# Editing a nanobody against a phospholipid synthase

The target is a phosphatidylserine/phosphatidylglycerophosphate/cardiolipin synthase, or possibly one domain of it: MTTFAIDGVRINPATDRVTHVRWAPVDLRTHEWLSPTAIVEVAEVVRAIHAGDVGWSLFTLGGARFLGPKIKIVTHTNGPDGIDTEDPDGSVEKSMDDLPQV

The starting nanobody is: QVQLVESGGGSVQAGGSLRLSCAASGYPVSRLHVAWFRQAPGKGDERVAVILMKNGLINYADSVKGRFTISQDNAKNTVYLQMNSLKPEDTALYYCASAPRLSEGGSYDNWGQGTQVTVSS

The two are predicted to dock like this:
Amino acid sequence: MTTFAIDGVRINPATDRVTHVRWAPVDLRTHEWLSPTAIVEVAEVVRAIHAGDVGWSLFTLGGARFLGPKIKIVTHTNGPDGIDTEDPDGSVEKSMDDLPQV
Amino acid sequence: QVQLVESGGGSVQAGGSLRLSCAASGYPVSRLHVAWFRQAPGKGDERVAVILMKNGLINYADSVKGRFTISQDNAKNTVYLQMNSLKPEDTALYYCASAPRLSEGGSYDNWGQGTQVTVSS
């Protein structure tokens, strides 16, 4: 199991779908990157989660880094699977569209 | 609760222009995704423009690209739809909708009542 973070996204506004992310393995205790970040297609994130890896959104506020919601897979009826942030009771305010564009 | 009120509709001759306003209350528009929809007689709803306010991304329907422009004035808590080079087929009830987060498939939490636009030839 590898833990990764996503700190940036590319969204196609015609479909409201995430197409790419900026990601890397992250230390959950320090919130520091364990390797350099890379921009990858969302399919790579979906494969990582299916392989048992766990992802988190990562936000920067005032120069400090904060973990946001976990990353979940979204199943599409007309296309490849995608991702979104978990919001199990509708109360979480931070989501994919709050991350910087890449 | 977010409330959305449209204005600026009316009648205009083909080739004319109108600017629609979607005034929001109860929540900052800068924290919303806002879309304009239209419903023409005998047709389903069409999303004509969207602005993802949190990241600034904009999309237009092919039928209005180059003629319509979505914009915002956060000080007035308002989103605009500038409609130029209007055609009779643009005749519809125009309404705005908002959501606080990314809405795959066009699911919106709040809807306005709409403003009628009529374009005569």
């Amino acid at each position: 199991m590898t833990t990764f973070a996503i700190d940036g996204v590319r969204i196609n506004p015609a479909t409201d779908r995430v197409t790419h992310v900026r990601w890397a393995p992250v230390d959950l205790r320090t919130h520091e990157w364990l390797s350099p970040t890379a921009i990858v297609e969302v399919a790579e994130v979906v494969r990582a989660i299916h392989a048992g890896d766990v992802g988190w959104s990562l936000f920067t506020l005032g120069g400090a880094r904060f973990l946001g919601p976990k990353i979940k897979i979204v199943t599409h009826t007309n296309g490849p699977d995608g991702i979104d942030t978990e919001d199990p009771d509708g109360s979480v305010e931070k989501s994919m569209d709050d991350l910087p564009q890449v | 609760q977010v409330q959305l009120v449209e204005s600026g509709g009316g009648s205009v001759q083909a080739g004319g222009s109108l600017r629609l306003s979607c005034a929001a209350s109860g929540y900052p528009v800068s924290r919303l995704h806002v879309a304009w929809f239209r419903q023409a007689p005998g047709k389903g709803d069409e999303r004509v423009a969207v602005i993802l306010m949190k990241n600034g991304l904009i999309n237009y329907a092919d039928s209005v690209k180059g003629r319509f422009t979505i914009s915002q004035d956060n000080a007035k808590n308002t989103v605009y739809l500038q409609m130029n080079s209007l055609k009779p087929e643009d005749t519809a009830l125009y309404y705005c909708a908002s959501a606080p987060r990314l809405s795959e498939g066009g699911s919106y939490d709040n809807w306005g009542q709409g403003t009628q636009v009529t374009v005569s030839s």

The site pairs hydrophobic target residues, including I11 and P13, with acidic ones: D16, D84, D87, D97 and D98. The nanobody meets it mainly through its CDR2 and CDR3 binding loops. Numbering runs sequentially along each chain and follows no antibody scheme.

Each step edits the template, the best nanobody so far. All structures and outcomes here are computed, and none has been checked by experiment.

Step 1. What does N55->Q + L102->F + E104->D do? Binder N55 rests against target Q101, L102 against I11, D16 and D97, and E104 against R17 and H76. Prediction: the variant is a poorer predicted binder. It cannot be placed reliably on the target, and this step alone cannot separate the three edits.

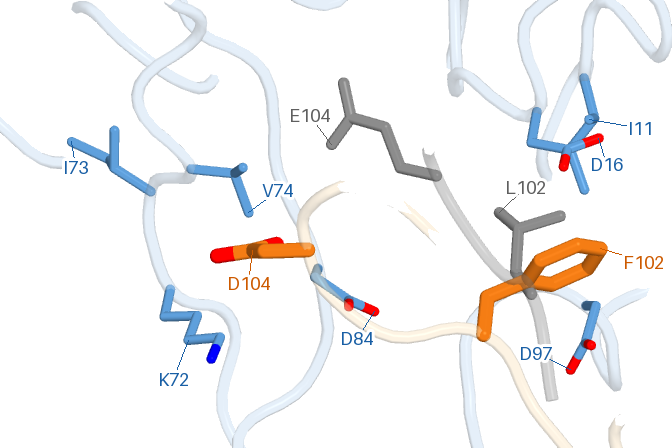
L102->F + E104->D overlaid on the template's pose near target I11, D16, V74 and D97, with old side chains gray, new ones orange and target residues blue. Only one of the repeated predictions is pictured each time, with dashes for its possible hydrogen bonds; the text goes by what most predictions agree on, which may be fewer bonds.

Step 2. How does R101->T fare? This CDR3 arginine forms salt bridges with target D84 and D87 and touches S95. Prediction: the modelled interface deteriorates. No dependable pose emerges, plausibly because short, neutral threonine cannot replace the arginine's reach and charge.

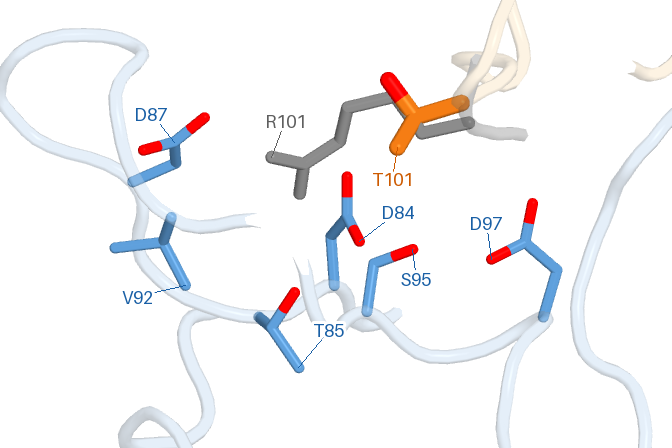
R101->T overlaid on the template's pose near target D84, D87 and S95.

Step 3. What about L52->F? The CDR2 leucine lies against target P13. Prediction: the modelled interface improves, and F52 joins the template. It keeps the P13 contact, and an aromatic face may suit the proline ring better. Elsewhere, binder P100 now touches target V92, and binder E104 hydrogen-bonds to the target backbone at V18.

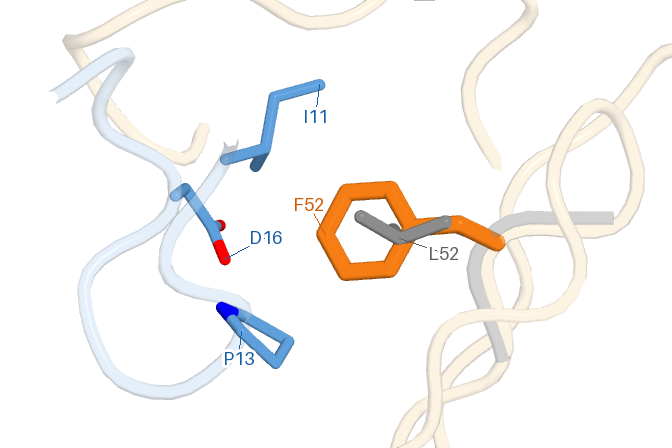
L52->F beside target I11, P13 and D16.

Step 4. What happens with L102->W? The CDR3 leucine sits among target I11, D16 and D97, its backbone hydrogen-bonding to D97. Prediction: modelled binding is about the same, so L102 stays. Tryptophan also reaches target V18 and M96, and binder E104 gains contacts. However, the D97 hydrogen bond disappears and binder N55 and L57 lose their packing, so gains and losses may cancel.

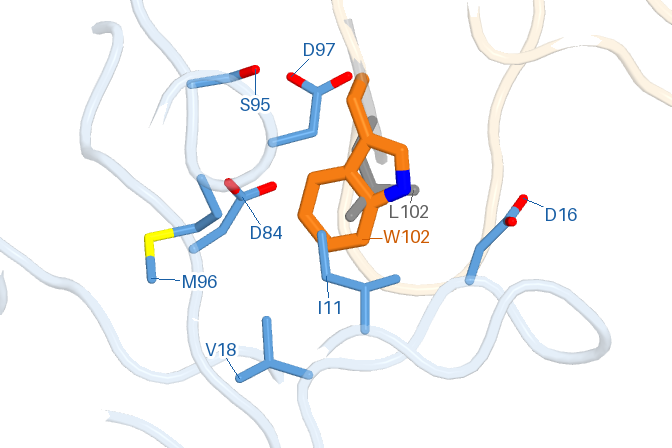
L102->W among target I11, D16, V18, M96 and D97.

Step 5. What does R101->Y change? The arginine pairs with target D84 and D87, hydrogen-bonds to T85 and touches S95. Prediction: this is a much poorer predicted binder, with no reliable placement. Since large tyrosine and small threonine both fall short, the missing positive charge is a likelier cause than size alone.

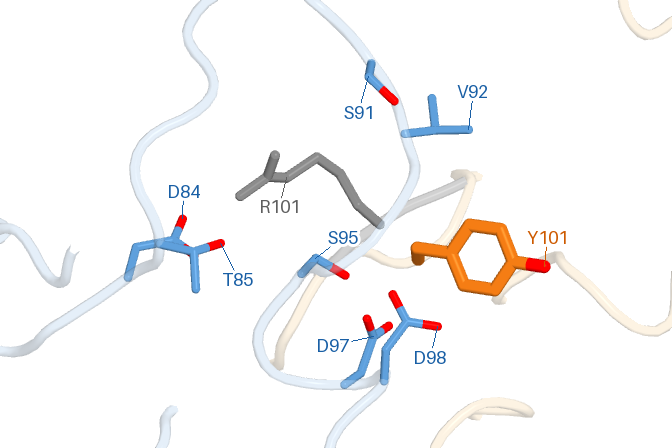
R101->Y overlaid on the template's pose near target D84, T85 and S95.

Step 6. How does L102->F + S103->K + E104->D turn out? Binder L102 touches target I11, D16 and D97, S103 has no consistent partner, and E104 meets target R17, V18 and H76. Prediction: modelled binding is stronger, and all three edits enter the template. F102 extends to target V18 and M96. D104 keeps its predecessor's hydrogen bonds, adding a salt bridge with target R17 and a backbone hydrogen bond to D84, while K103 only grazes target D16 and D84. Binder R47 and R101 gain hydrogen bonds, though R101 loses its D84 salt bridge and P100 its packing. Fuller hydrophobic contact and better charge matching may both help. F102 and D104 also appear in step 1, so their setting seems to matter.

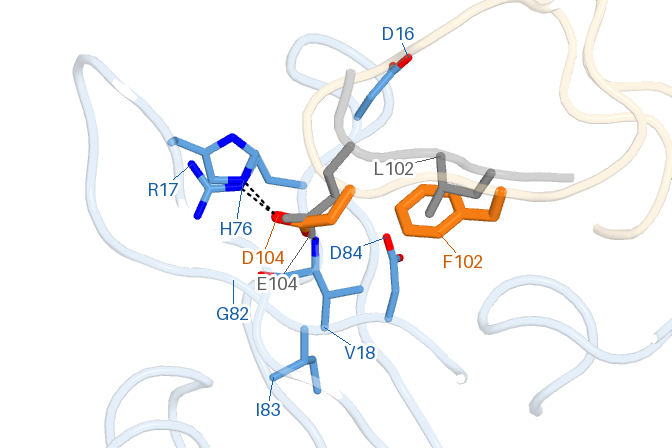
L102->F + E104->D beside target D16, R17, V18, H76 and D84.

Step 7. What follows from N59->D + G106->L + Y108->F? Binder N59 lies against target P13 and A14, while G106 and Y108 brush target D16. Prediction: the modelled interface deteriorates sharply, leaving the pose uncertain. Replacing a flexible glycine may distort CDR3, but no edit is isolated here.

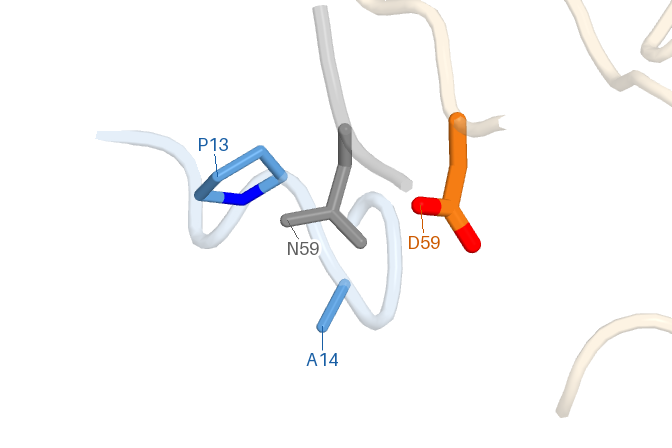
N59->D beside target P13 and A14.

Step 8. What about N59->I + K103->S + G105->P? Binder N59 contacts target P13 and A14, K103 skims target D16 and D84, and G105 shares a backbone-to-backbone hydrogen bond with D16. Prediction: modelled binding is far weaker, with no trustworthy pose. Proline lacks a backbone NH and restricts loop shape, so it could disrupt the D16 bond, though the other edits may contribute.

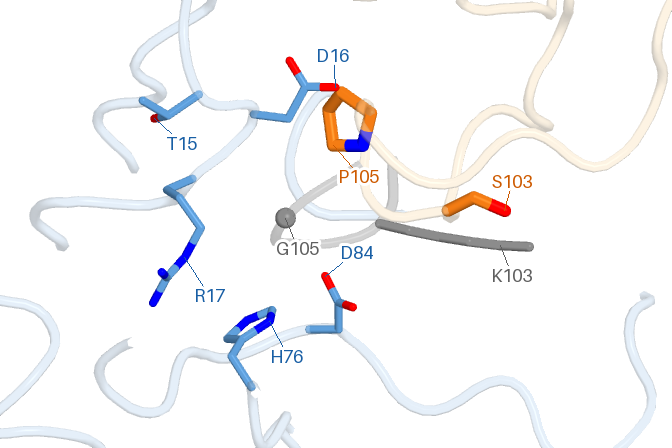
K103->S + G105->P overlaid on the template's pose near target D16, R17 and D84.

Step 9. How does L57->I + R101->E + D104->E fare? Binder L57 covers target I11 and P13. R101 has a salt bridge with target D87 and D104 has one with target R17, each supported by hydrogen bonds. Prediction: the result is a far poorer predicted binder whose contacts are unresolved. Charge reversal at 101 is the leading suspect, since nearby target aspartates should repel glutamate.

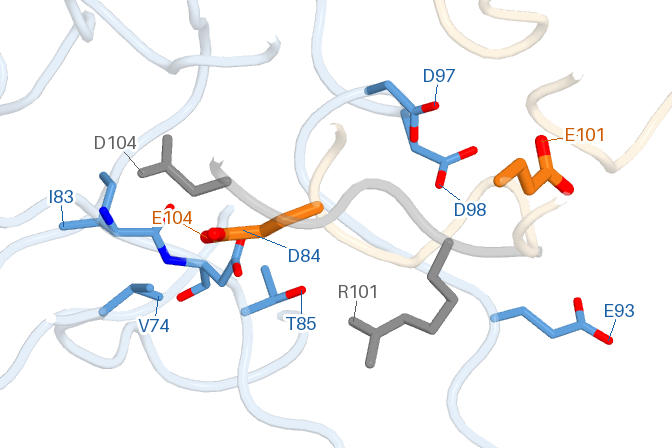
R101->E + D104->E overlaid on the template's pose near target V74, D84, T85 and E93.

Step 10. What does N55->W + G105->T do? Binder N55 now only brushes target I11, D97 and Q101, and G105 bonds to the target backbone at D16. Prediction: the modelled interface deteriorates greatly and has no settled arrangement. Either position may lack room for a larger side chain.

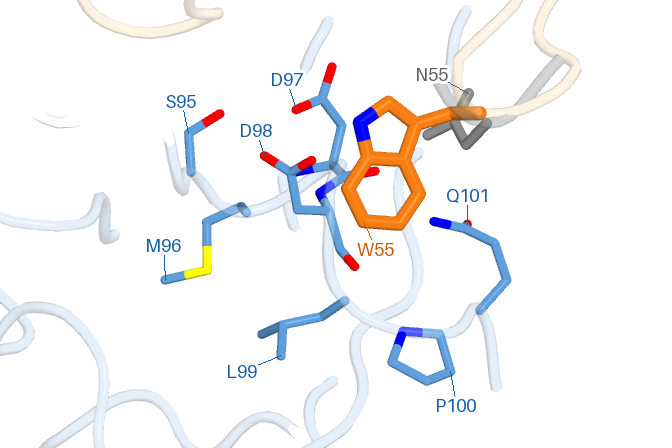
N55->W overlaid on the template's pose near target D97, D98 and Q101.

Step 11. What does N55->Q do alone? The asparagine makes glancing contact with target I11, D97 and Q101. Prediction: modelled binding is much weaker, and the pose is unreliable. Such light contacts do not explain the cost of one extra methylene group; perhaps asparagine supports the shape of CDR2. This edit could also account for step 1.

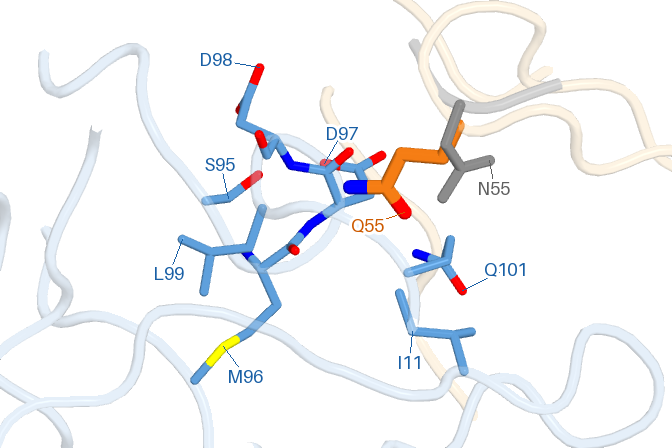
N55->Q overlaid on the template's pose near target I11, D97 and Q101.

Step 12. What comes of I58->V + F102->E + G106->Y? Binder I58 grazes target P13, G106 grazes D16, and F102 nestles among I11, D16, V18, M96 and D97. Prediction: this variant is a much poorer predicted binder and cannot be positioned with confidence. Glutamate seems ill suited to a greasy patch flanked by aspartates, and losing G106 may add strain.

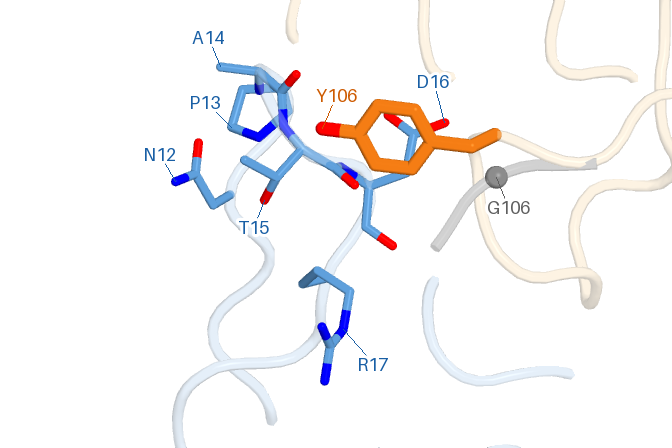
G106->Y overlaid on the template's pose near target T15, D16 and R17.

Step 13. What about P100->Y + K103->R? Binder P100 has no lasting target contact, and K103 lightly touches target D16 and D84. Prediction: the variant is a better predicted binder and becomes the template. The contacts do not show why: Y100 finds no steady partner, R103 remains peripheral, and binder R101 loses hydrogen bonds to the target backbone at V92 and K94. An effect on loop shape is possible.

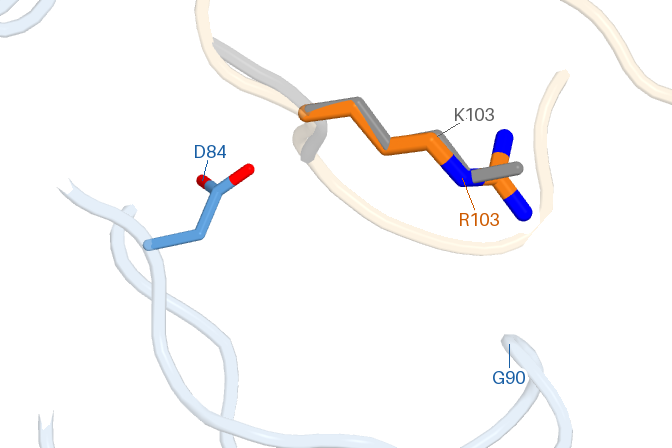
K103->R near target D84 and G90.

Step 14. How does N59->D fare alone? The asparagine rests on target P13 and A14. Prediction: the modelled interface is essentially unchanged, and the template keeps N59. Similarly sized aspartate makes the same contacts. This points toward G106->L or Y108->F as the trouble in step 7, although the template has since changed.

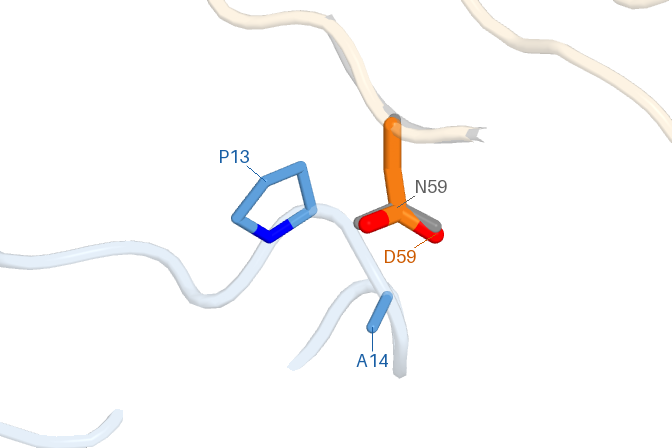
N59->D next to target P13 and A14.

Step 15. What happens with Y100->F + R103->I? Binder Y100 lacks a regular partner, and R103 skims target D16 and D84. Prediction: modelled binding is far weaker. Contacts at both positions stay the same and offer no explanation. Losing positive charge near the aspartates may matter, as may losing the tyrosine hydroxyl.

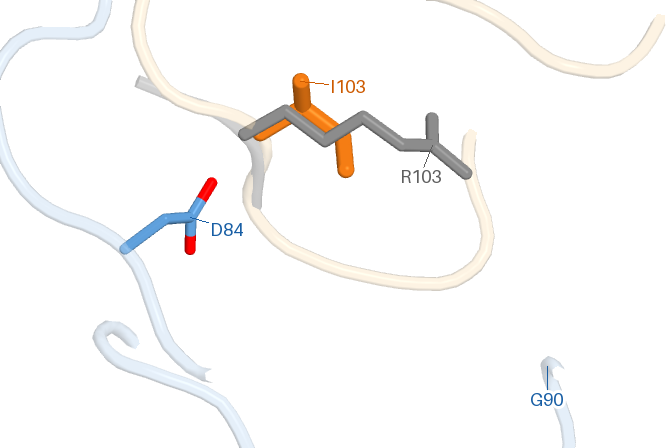
R103->I near target D84 and G90.

Step 16. What does K54->P + N55->H + F102->V do? Binder K54 forms salt bridges with target D97 and D98, N55 brushes I11, D97 and Q101, and F102 covers the patch around I11, V18 and M96. Prediction: the modelled interface deteriorates severely, with no credible pose. Lost salt bridges, a reshaped CDR2 and an underfilled patch are all plausible causes.

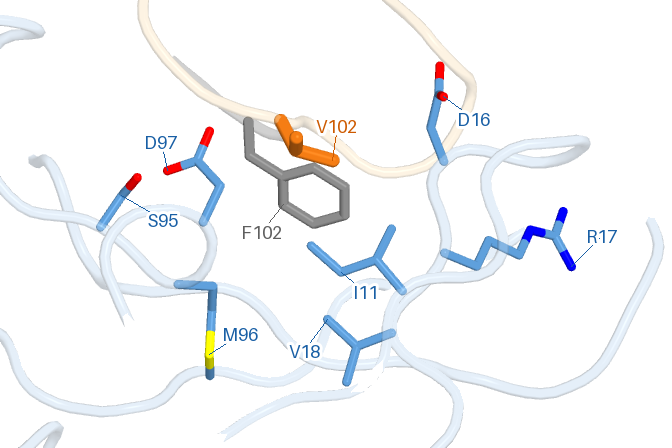
F102->V among target I11, D16, V18, M96 and D97.

The best design is the template from step 13, a far better predicted binder than the start. It carries L52->F + P100->Y + L102->F + S103->R + E104->D.

Its sequence is: QVQLVESGGGSVQAGGSLRLSCAASGYPVSRLHVAWFRQAPGKGDERVAVIFMKNGLINYADSVKGRFTISQDNAKNTVYLQMNSLKPEDTALYYCASAYRFRDGGSYDNWGQGTQVTVSS

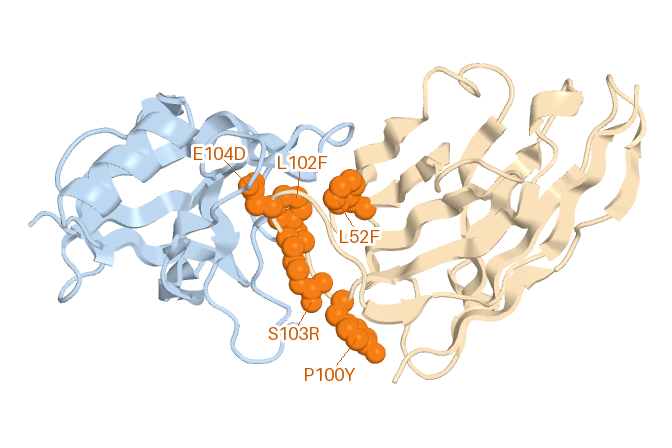
The final complex, with the target pale blue, the binder pale orange and side chains that differ from the start as orange spheres.

The predictions favor a binder that covers this target's hydrophobic spots and meets the surrounding acids with positive charge. Binder position 102 suits a large hydrophobic side chain against target I11, V18 and M96; the best design uses phenylalanine, while tryptophan does no better than leucine. Binder F52, L57 and N59 gather around target P13, with an aromatic ring preferred at 52 and aspartate tolerated at 59.

Around that core, binder R47 pairs with target D16, K54 with D97 and D98, and R101 with D87. Binder D104 supplies the opposite charge for target R17, and G105 holds the target backbone at D16. Binder Y100 and R103 are favored as a pair despite little direct contact.

The clearest things to avoid are removing the charge of R101 and lengthening N55 to glutamine. Combined edits also argue, less directly, against a small or acidic residue at 102 and against replacing the glycines at 105 and 106.